# Shaping a nanobody against an Oleiphilus protein

Our target is a protein from Oleiphilus sp. HI0079 that contains a pyridoxamine 5'-phosphate oxidase N-terminal domain; the sequence may cover just one domain. The site combines the end of a helix, the loop after it, and a nearby strand and helix.

Target sequence: MTSGSEAKQNEIANQIRSILNHQVQSVLATQGQGVLYQHLMAYSAVDDLSSIYLASFDNTQKVRNIRANPNVSLLWDNRTGNNKDHTEGFALSAHGSADIVNTGSRPDLIEQLRNRNDSLTKLLNAEQSVLIVINIKAYQLAIGYTQTMVYEPR

Starting nanobody sequence: QVQLQESGGGLVQPGGSLRLSCAASGSTFSSLIMGWYRQDPGKGRELVALIGTRGKTYYAGSVKGRFTISRDNAKNTVYLEMSSLKPEDTAVYYCNADKFVGERIAEEFWGQGTQVTVSS

Here is the predicted structure of the unmutated complex.
Amino acid sequence: MTSGSEAKQNEIANQIRSILNHQVQSVLATQGQGVLYQHLMAYSAVDDLSSIYLASFDNTQKVRNIRANPNVSLLWDNRTGNNKDHTEGFALSAHGSADIVNTGSRPDLIEQLRNRNDSLTKLLNAEQSVLIVINIKAYQLAIGYTQTMVYEPR
Amino acid sequence: QVQLQESGGGLVQPGGSLRLSCAASGSTFSSLIMGWYRQDPGKGRELVALIGTRGKTYYAGSVKGRFTISRDNAKNTVYLEMSSLKPEDTAVYYCNADKFVGERIAEEFWGQGTQVTVSS
Repeated sequence: MTSGSEAKQNEIANQIRSILNHQVQSVLATQGQGVLYQHLMAYSAVDDLSSIYLASFDNTQKVRNIRANPNVSLLWDNRTGNNKDHTEGFALSAHGSADIVNTGSRPDLIEQLRNRNDSLTKLLNAEQSVLIVINIKAYQLAIGYTQTMVYEPR
Repeated sequence: QVQLQESGGGLVQPGGSLRLSCAASGSTFSSLIMGWYRQDPGKGRELVALIGTRGKTYYAGSVKGRFTISRDNAKNTVYLEMSSLKPEDTAVYYCNADKFVGERIAEEFWGQGTQVTVSS
């Protein structure tokens, strides 16, 4: 029995990478003053799974929450709203620490986000916006109601 | 619902100037991101300029320094002041308005377009 082997960890990472590459939105969870919030957001992921990048208007509840408490989580799934959701599909979650970054200071991340998410062009160009950069501590993946698999990027 | 009507297009000589207007009817103009796009026949629409709800502006590189977008929330109108016009500025110009809910475009509105022709 090989628990925590490098080959198994690489397989889990590839599954996570495949999900992240095919999904277009994530649910971002933030907290403020004892209240939990959830926000549906477009995103981009670094290939080594260490970071997730998002864009937001600067004057929003999610940005205020992150500035006060940088701990966040993310959820991806492929539910369809029918009974097959009980047996098929996946749930991928992640948690980590978020930084609020000025869009002008990271044109490389802006280009990545725009290339993946054409709909963000107006937000990034014409409104007061910020980047949310999440340094991921761990992912949790469940496929088809199976055991949760855990992956910790370096 | 938001309805957009452009005006101010026409024929002008190279080096000339035009001012396009886009009147909006309907609800909360001040909460819309406004823009101008242009299109040659058989091609896709090209972004020309944007103006945000708080007045931040963006220009395509091909028009920066020559065109100015502005908005008058009291008159529900957005303007594109075009100067130093070139033949390559010839196109149908469309006014656009986007309403966001969160970071997503919830509603997108377009005018019918106004022709600008720059020719000697």

Residues are numbered sequentially along each chain, not by an antibody scheme. Every structure here, and every gain, loss or tie, is calculated rather than measured.

At the outset, the binder's CDR2 lies along target N125, A126 and E127, while CDR3 reaches target S56, F57, K62, K122 and L123. All mutations are in the binder, and each variant is compared with the parent sequence, the best design so far.

## 1. I33->N + L50->F

We begin with I33->N + L50->F, which gives a poorer predicted binder. In the parent, I33 of CDR1 rests against target E127, and L50 of CDR2 against target K122 and A126. The variant has no reliable placement, so its contacts are unknown. Added polarity or added bulk could be responsible, and we keep the starting sequence.

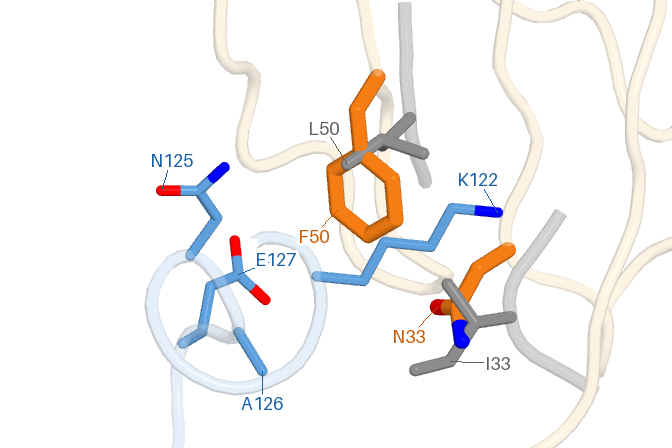
I33->N + L50->F near target K122, A126 and E127, with old side chains gray, new ones orange and target residues blue. Throughout, dashed lines are the polar contacts of just the one model drawn; the text follows the consensus of the predictions, so the two can differ.

## 2. F100->I

F100->I on its own makes a much poorer predicted binder. In CDR3, the F100 ring lies against target F57 and K122; with isoleucine, the pose becomes uncertain. Both side chains are hydrophobic, so this spot probably needs the reach or flat face of a ring.

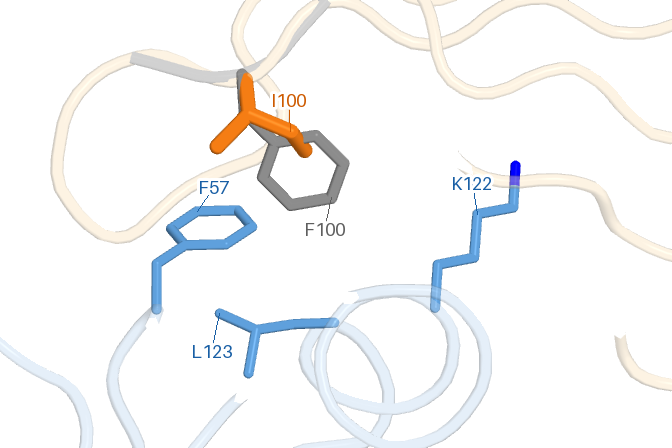
F100->I, overlaid on the earlier pose, near target F57, K122 and L123.

## 3. T57->S + G102->L + E103->I

With T57->S + G102->L + E103->I, we get a far poorer predicted binder. The binder's T57 and G102 only graze the target, but its E103 hydrogen-bonds to target S56 and the F57 backbone and forms a salt bridge with target K62. Isoleucine's side chain can do none of that. This may be why no dependable pose emerges, though the other mutations could contribute.

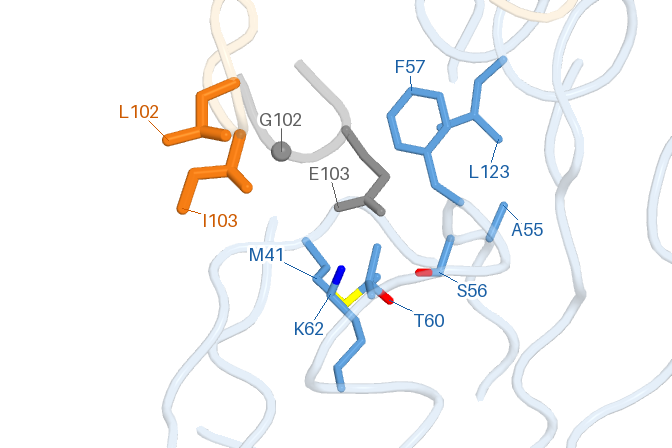
G102->L + E103->I, overlaid on the earlier pose, near target S56, F57 and K62.

## 4. G52->A

Next comes G52->A, a better predicted binder and our new parent. This CDR2 position only skims the target before and after, but its surroundings change. The binder's R54 gains contact and a backbone hydrogen bond with target E127, and framework L47 meets target T121. Binder I33 and T53 stop nestling against E127, and L50 leaves target A126.

Alanine restricts the backbone more than glycine, so the added methyl may help by settling the loop differently.

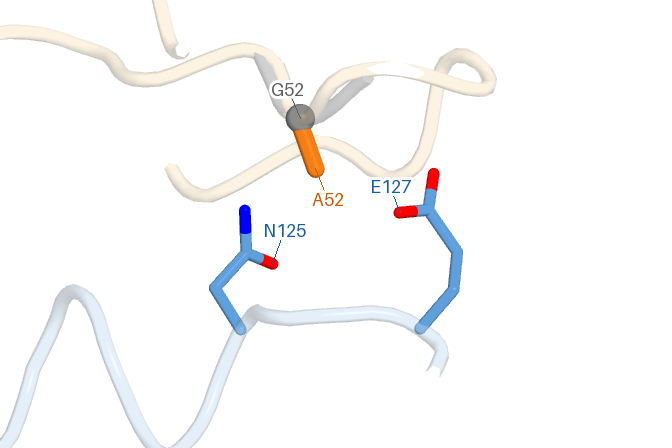
G52->A near target N125 and E127, with the old binder overlaid on the new pose.

## 5. M34->F + K56->R

The pair M34->F + K56->R also yields a better predicted binder, and both mutations carry forward. Position 34 in CDR1 has no lasting target contact either way, although neighboring I33 now reaches target K122. In CDR2, R56 keeps lysine's backbone hydrogen bonds with target N125 and E127, and trades a bond to the target's L124 backbone for one to its A126 backbone. Arginine offers more hydrogen-bond donors, but we cannot credit either mutation alone.

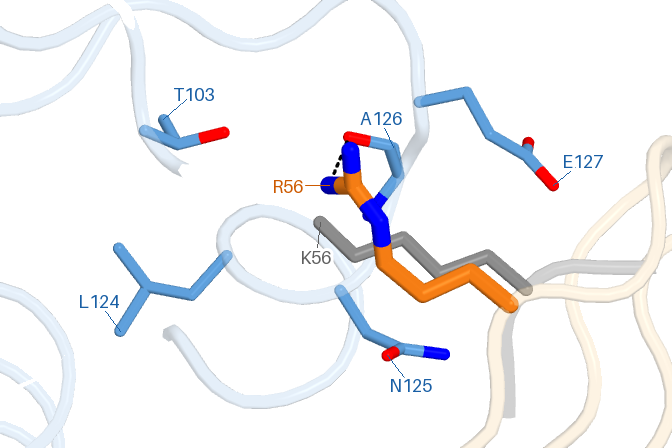
K56->R beside target L124, N125, A126 and E127.

## 6. D98->Y + F100->W + E107->A

In CDR3, D98->Y + F100->W + E107->A produces a much poorer predicted binder. Y98 still touches target K122 but cannot keep aspartate's salt bridge. W100 adds target A126 to the ring's contacts, and position 107 has no persistent partner.

Elsewhere, binder R54 gains a salt bridge with target E127, while I33 loses target K122 and R56 loses its backbone bond with target N125. The larger rings may be shifting the fit unfavorably.

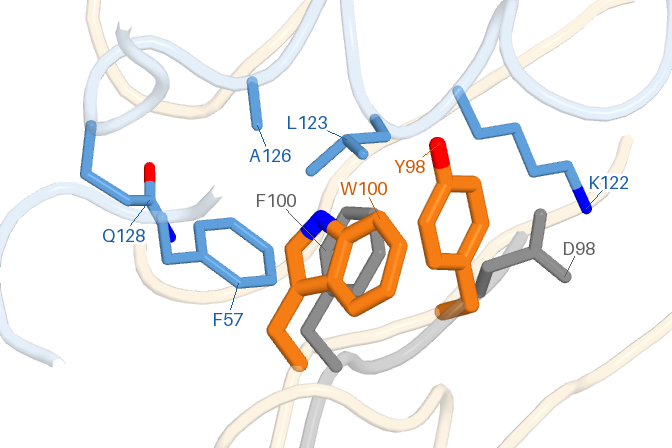
D98->Y + F100->W near target F57, K122, L123 and A126.

## 7. Y58->M + D98->E + E103->D

Y58->M + D98->E + E103->D is a far poorer predicted binder, with no trustworthy pose. The parent's Y58, in CDR2, hydrogen-bonds to target R114 and leans on target T121 and N125; methionine lacks both its ring and its hydroxyl. The acid swaps preserve charge but alter the reach toward target K122 and K62. Geometry may matter as much as charge, though the three effects cannot be separated.

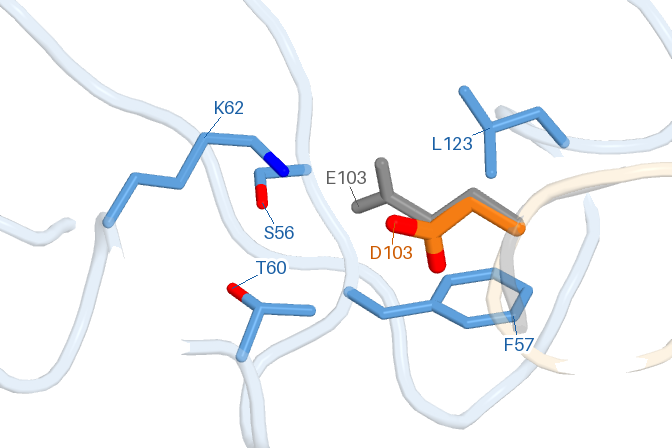
E103->D, overlaid on the earlier pose, near target S56, F57 and K62.

## 8. D98->Y + F100->W

Now take D98->Y + F100->W, again a much poorer predicted binder. As in variant 6, the salt bridge to target K122 disappears, W100 extends to target A126, and binder R56 loses its backbone bond with target N125. Binder I33 and N96 also lose their contact and hydrogen bond, respectively, with K122. So the large loss does not require E107->A.

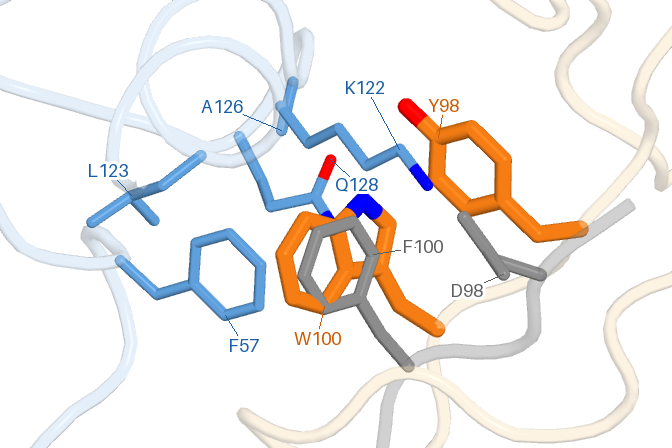
D98->Y + F100->W beside target F57, K122 and A126.

## 9. K99->R + F100->W

Combining K99->R + F100->W gives a poorer predicted binder. Position 99 makes no regular target contact, and W100 touches the same target residues as phenylalanine: F57, K122 and L123. Binder L50 gains target N125, while I33 again loses target K122. D98 is retained, which may explain the smaller setback than in variant 8.

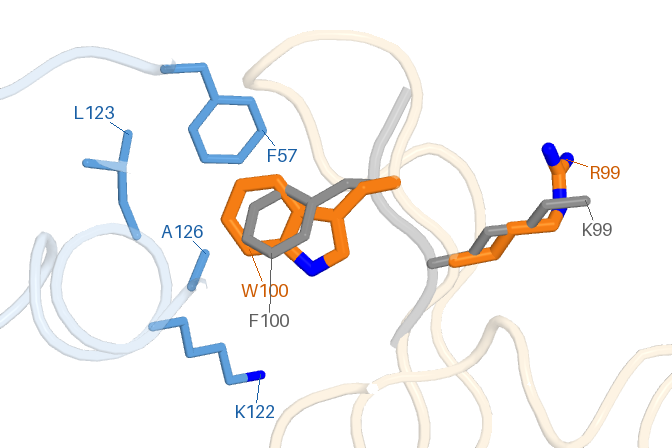
K99->R + F100->W near target F57, K122 and L123.

## 10. F100->W + E107->A

For F100->W + E107->A, the result is likewise a poorer predicted binder. W100 finds no new partner, and position 107 remains out of steady contact. Binder T53 gains a backbone bond with target E127 and L50 reaches target N125, but I33 once more parts from target K122. Tryptophan may fit awkwardly in this parent, although we have not seen it alone.

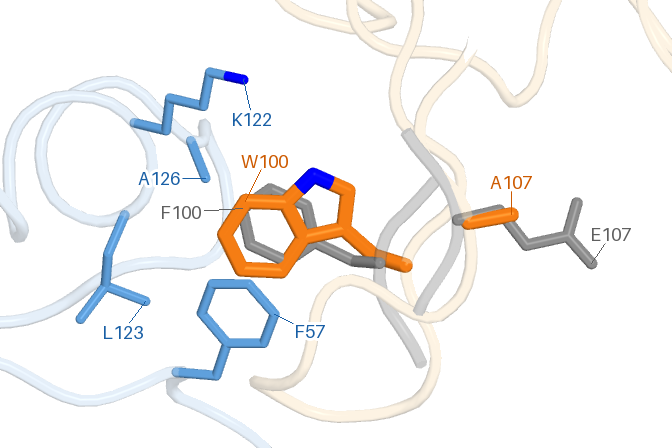
F100->W + E107->A near target F57, K122 and L123.

## 11. I33->A + D98->Y + F100->W

I33->A + D98->Y + F100->W is a better predicted binder, and all three mutations enter the parent sequence. A33 gives up isoleucine's contact with target K122. Y98 lies against that lysine, and W100 against target F57, K122 and L123. Binder E108 now supplies a salt bridge to K122, and L50 gains target N125, while E103 loses target L123.

Compare variant 8: the only difference is I33->A, which turns a large predicted loss into a gain. Trimming this side chain plausibly makes room for the two rings around the lysine. Whether it would help without them is untested.

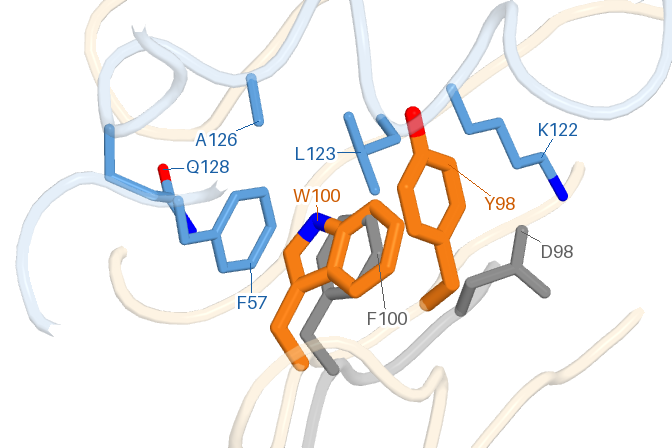
D98->Y + F100->W among target F57, K122, L123 and A126.

## 12. R54->K

R54->K leaves us with an about equally good predicted binder, so the parent keeps arginine. Both residues rest against target E127 and hydrogen-bond to it through their backbone. That bond does not need arginine's tip, which probably explains why another long, positive side chain serves.

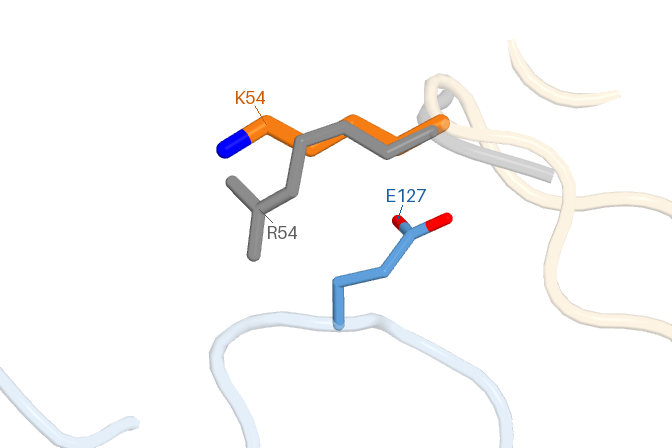
R54->K beside target E127.

## 13. L50->Y + Y98->I + G102->N

From L50->Y + Y98->I + G102->N comes a far poorer predicted binder whose placement is unclear. The parent's L50 fits against target T121, K122 and N125, where tyrosine may be too large. The variant also removes the Y98 ring from target K122 and adds a side chain near target F57, so the cause stays open.

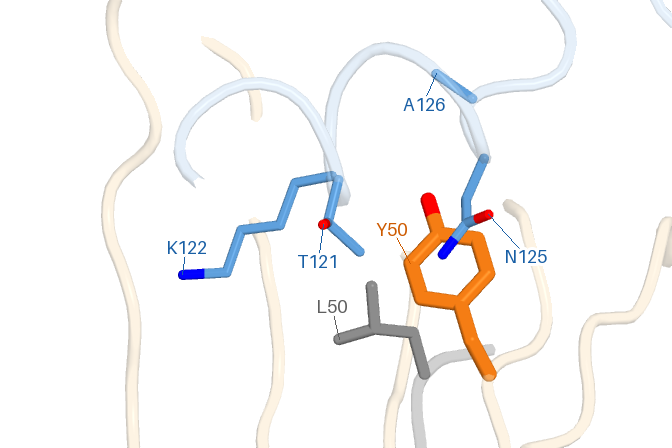
L50->Y near target T121, K122, N125 and A126.

## 14. L50->W + R54->N + G55->S

Within CDR2, L50->W + R54->N + G55->S makes a much poorer predicted binder, without a settled pose. Tryptophan may crowd leucine's place against target T121, K122 and N125. The parent's R54 and G55 both bond to target E127 through their backbone, and replacing glycine could distort that arrangement.

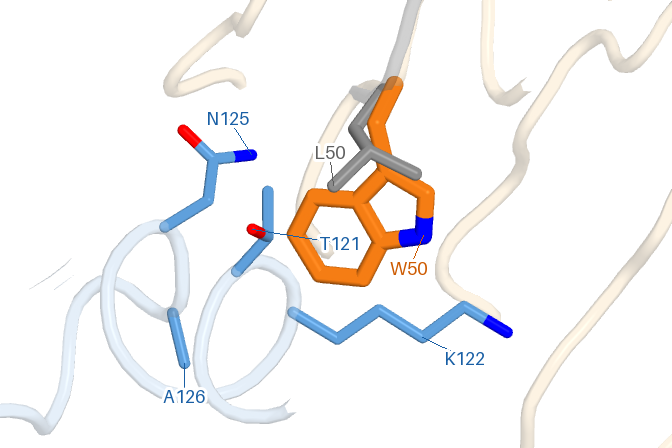
L50->W, overlaid on the earlier pose, near target T121, K122 and N125.

## 15. R56->K

The reversal R56->K is neither a better nor a poorer predicted binder to any clear degree, and R56 stays. Lysine loses hydrogen bonds to target T103 and the A126 backbone but gains one to the target's L124 backbone. The backbone bonds with target N125 and E127 persist. Either basic residue seems to suit, which cautions against crediting arginine for variant 5.

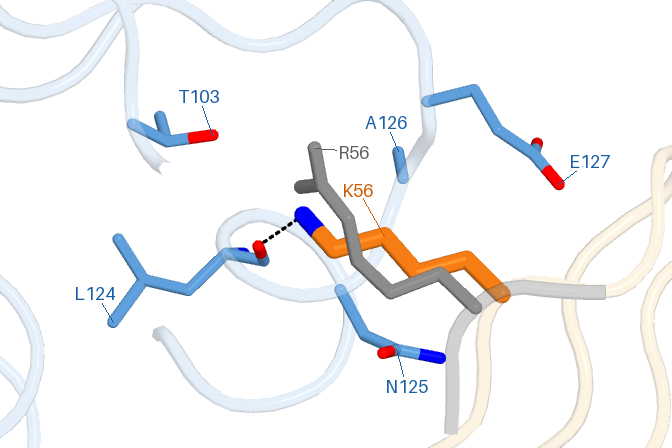
R56->K near target T103, L124, N125, A126 and E127.

## 16. Y98->N

With Y98->N, we have a poorer predicted binder. Asparagine still touches target K122 and even adds a hydrogen bond to it. In this parent, a broad ring along the lysine's hydrocarbon stem is apparently worth more than that extra polar contact.

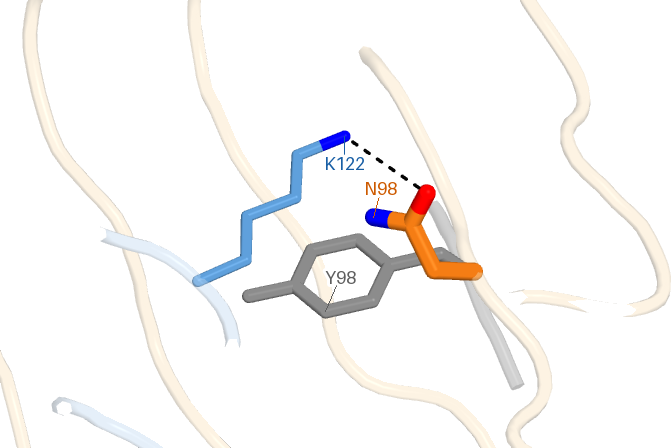
Y98->N beside target K122.

## 17. R56->Y + E103->Y

R56->Y + E103->Y gives a far poorer predicted binder that cannot be placed with confidence. The parent's R56 bonds to target T103 and the A126 backbone, while its E103 holds target S56, F57 and K62. Neutral rings are unlikely to reproduce these networks, and the salt bridge becomes impossible. Either mutation could be the cause.

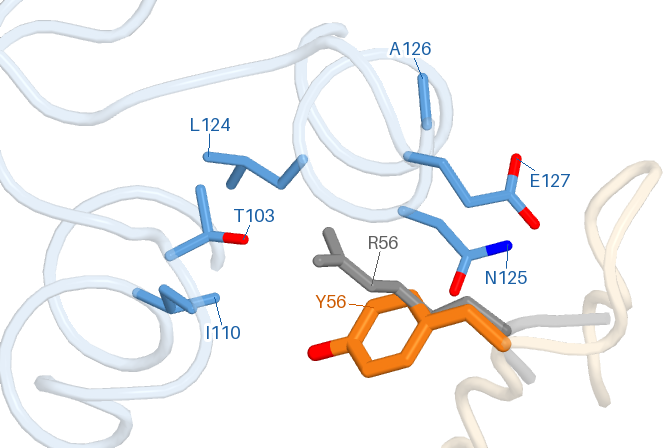
R56->Y near target T103, N125, A126 and E127.

## 18. I51->L + R56->W + Y98->F

The combination I51->L + R56->W + Y98->F is a much poorer predicted binder, and its pose is uncertain. The parent's I51 only brushes target N125, and phenylalanine keeps the ring that meets target K122, minus the hydroxyl. Replacing flexible, charged R56 with a bulky ring beside target N125 and E127 is the likeliest problem, though it is not isolated.

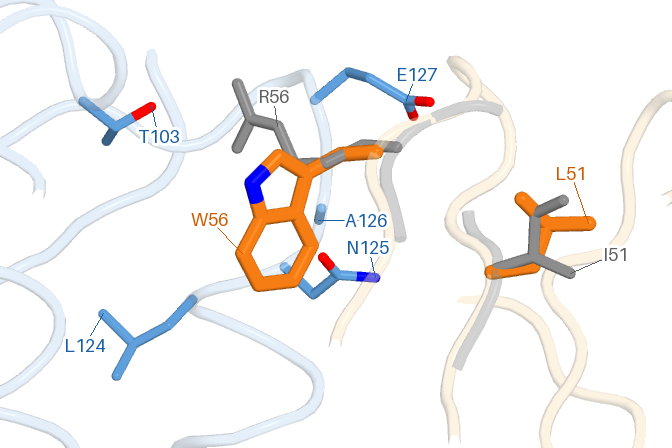
I51->L + R56->W, overlaid on the earlier pose, near target N125, A126 and E127.

## What this target asks of a binder

The best design is variant 11, carrying I33->A + M34->F + G52->A + K56->R + D98->Y + F100->W. It is a far better predicted binder than the start, with a confidently modelled interface.

Final sequence: QVQLQESGGGLVQPGGSLRLSCAASGSTFSSLAFGWYRQDPGKGRELVALIATRGRTYYAGSVKGRFTISRDNAKNTVYLEMSSLKPEDTAVYYCNAYKWVGERIAEEFWGQGTQVTVSS

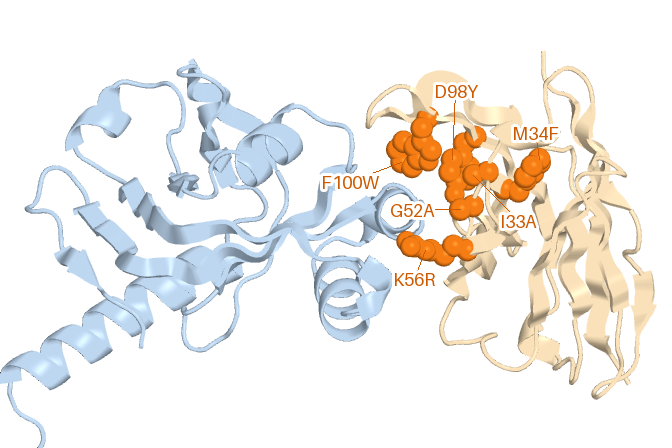
The final complex, with the target pale blue, the binder pale orange and side chains that differ from the start as orange spheres.

The predictions favor surrounding target K122. The binder's L50, Y98 and W100 lie against it, Y37 and N96 hydrogen-bond to it, and E108 matches its charge. Position 100 does best with an aromatic ring that also meets target F57 and L123, and the Y98 and W100 pair is favored only with small alanine at 33.

Along target N125 to E127, they favor backbone hydrogen bonds from binder positions 54 to 56, with alanine at 52 and arginine or lysine at 54 and 56. Binder Y58 covers target R114, T121 and N125, while E103 supplies a carboxylate for target S56, the F57 backbone and K62.

They disfavor isoleucine at binder position 100 and, in the final setting, asparagine at 98. Rings at 50 or 56 and replacements for E103 also look best avoided, though these appear only alongside other mutations.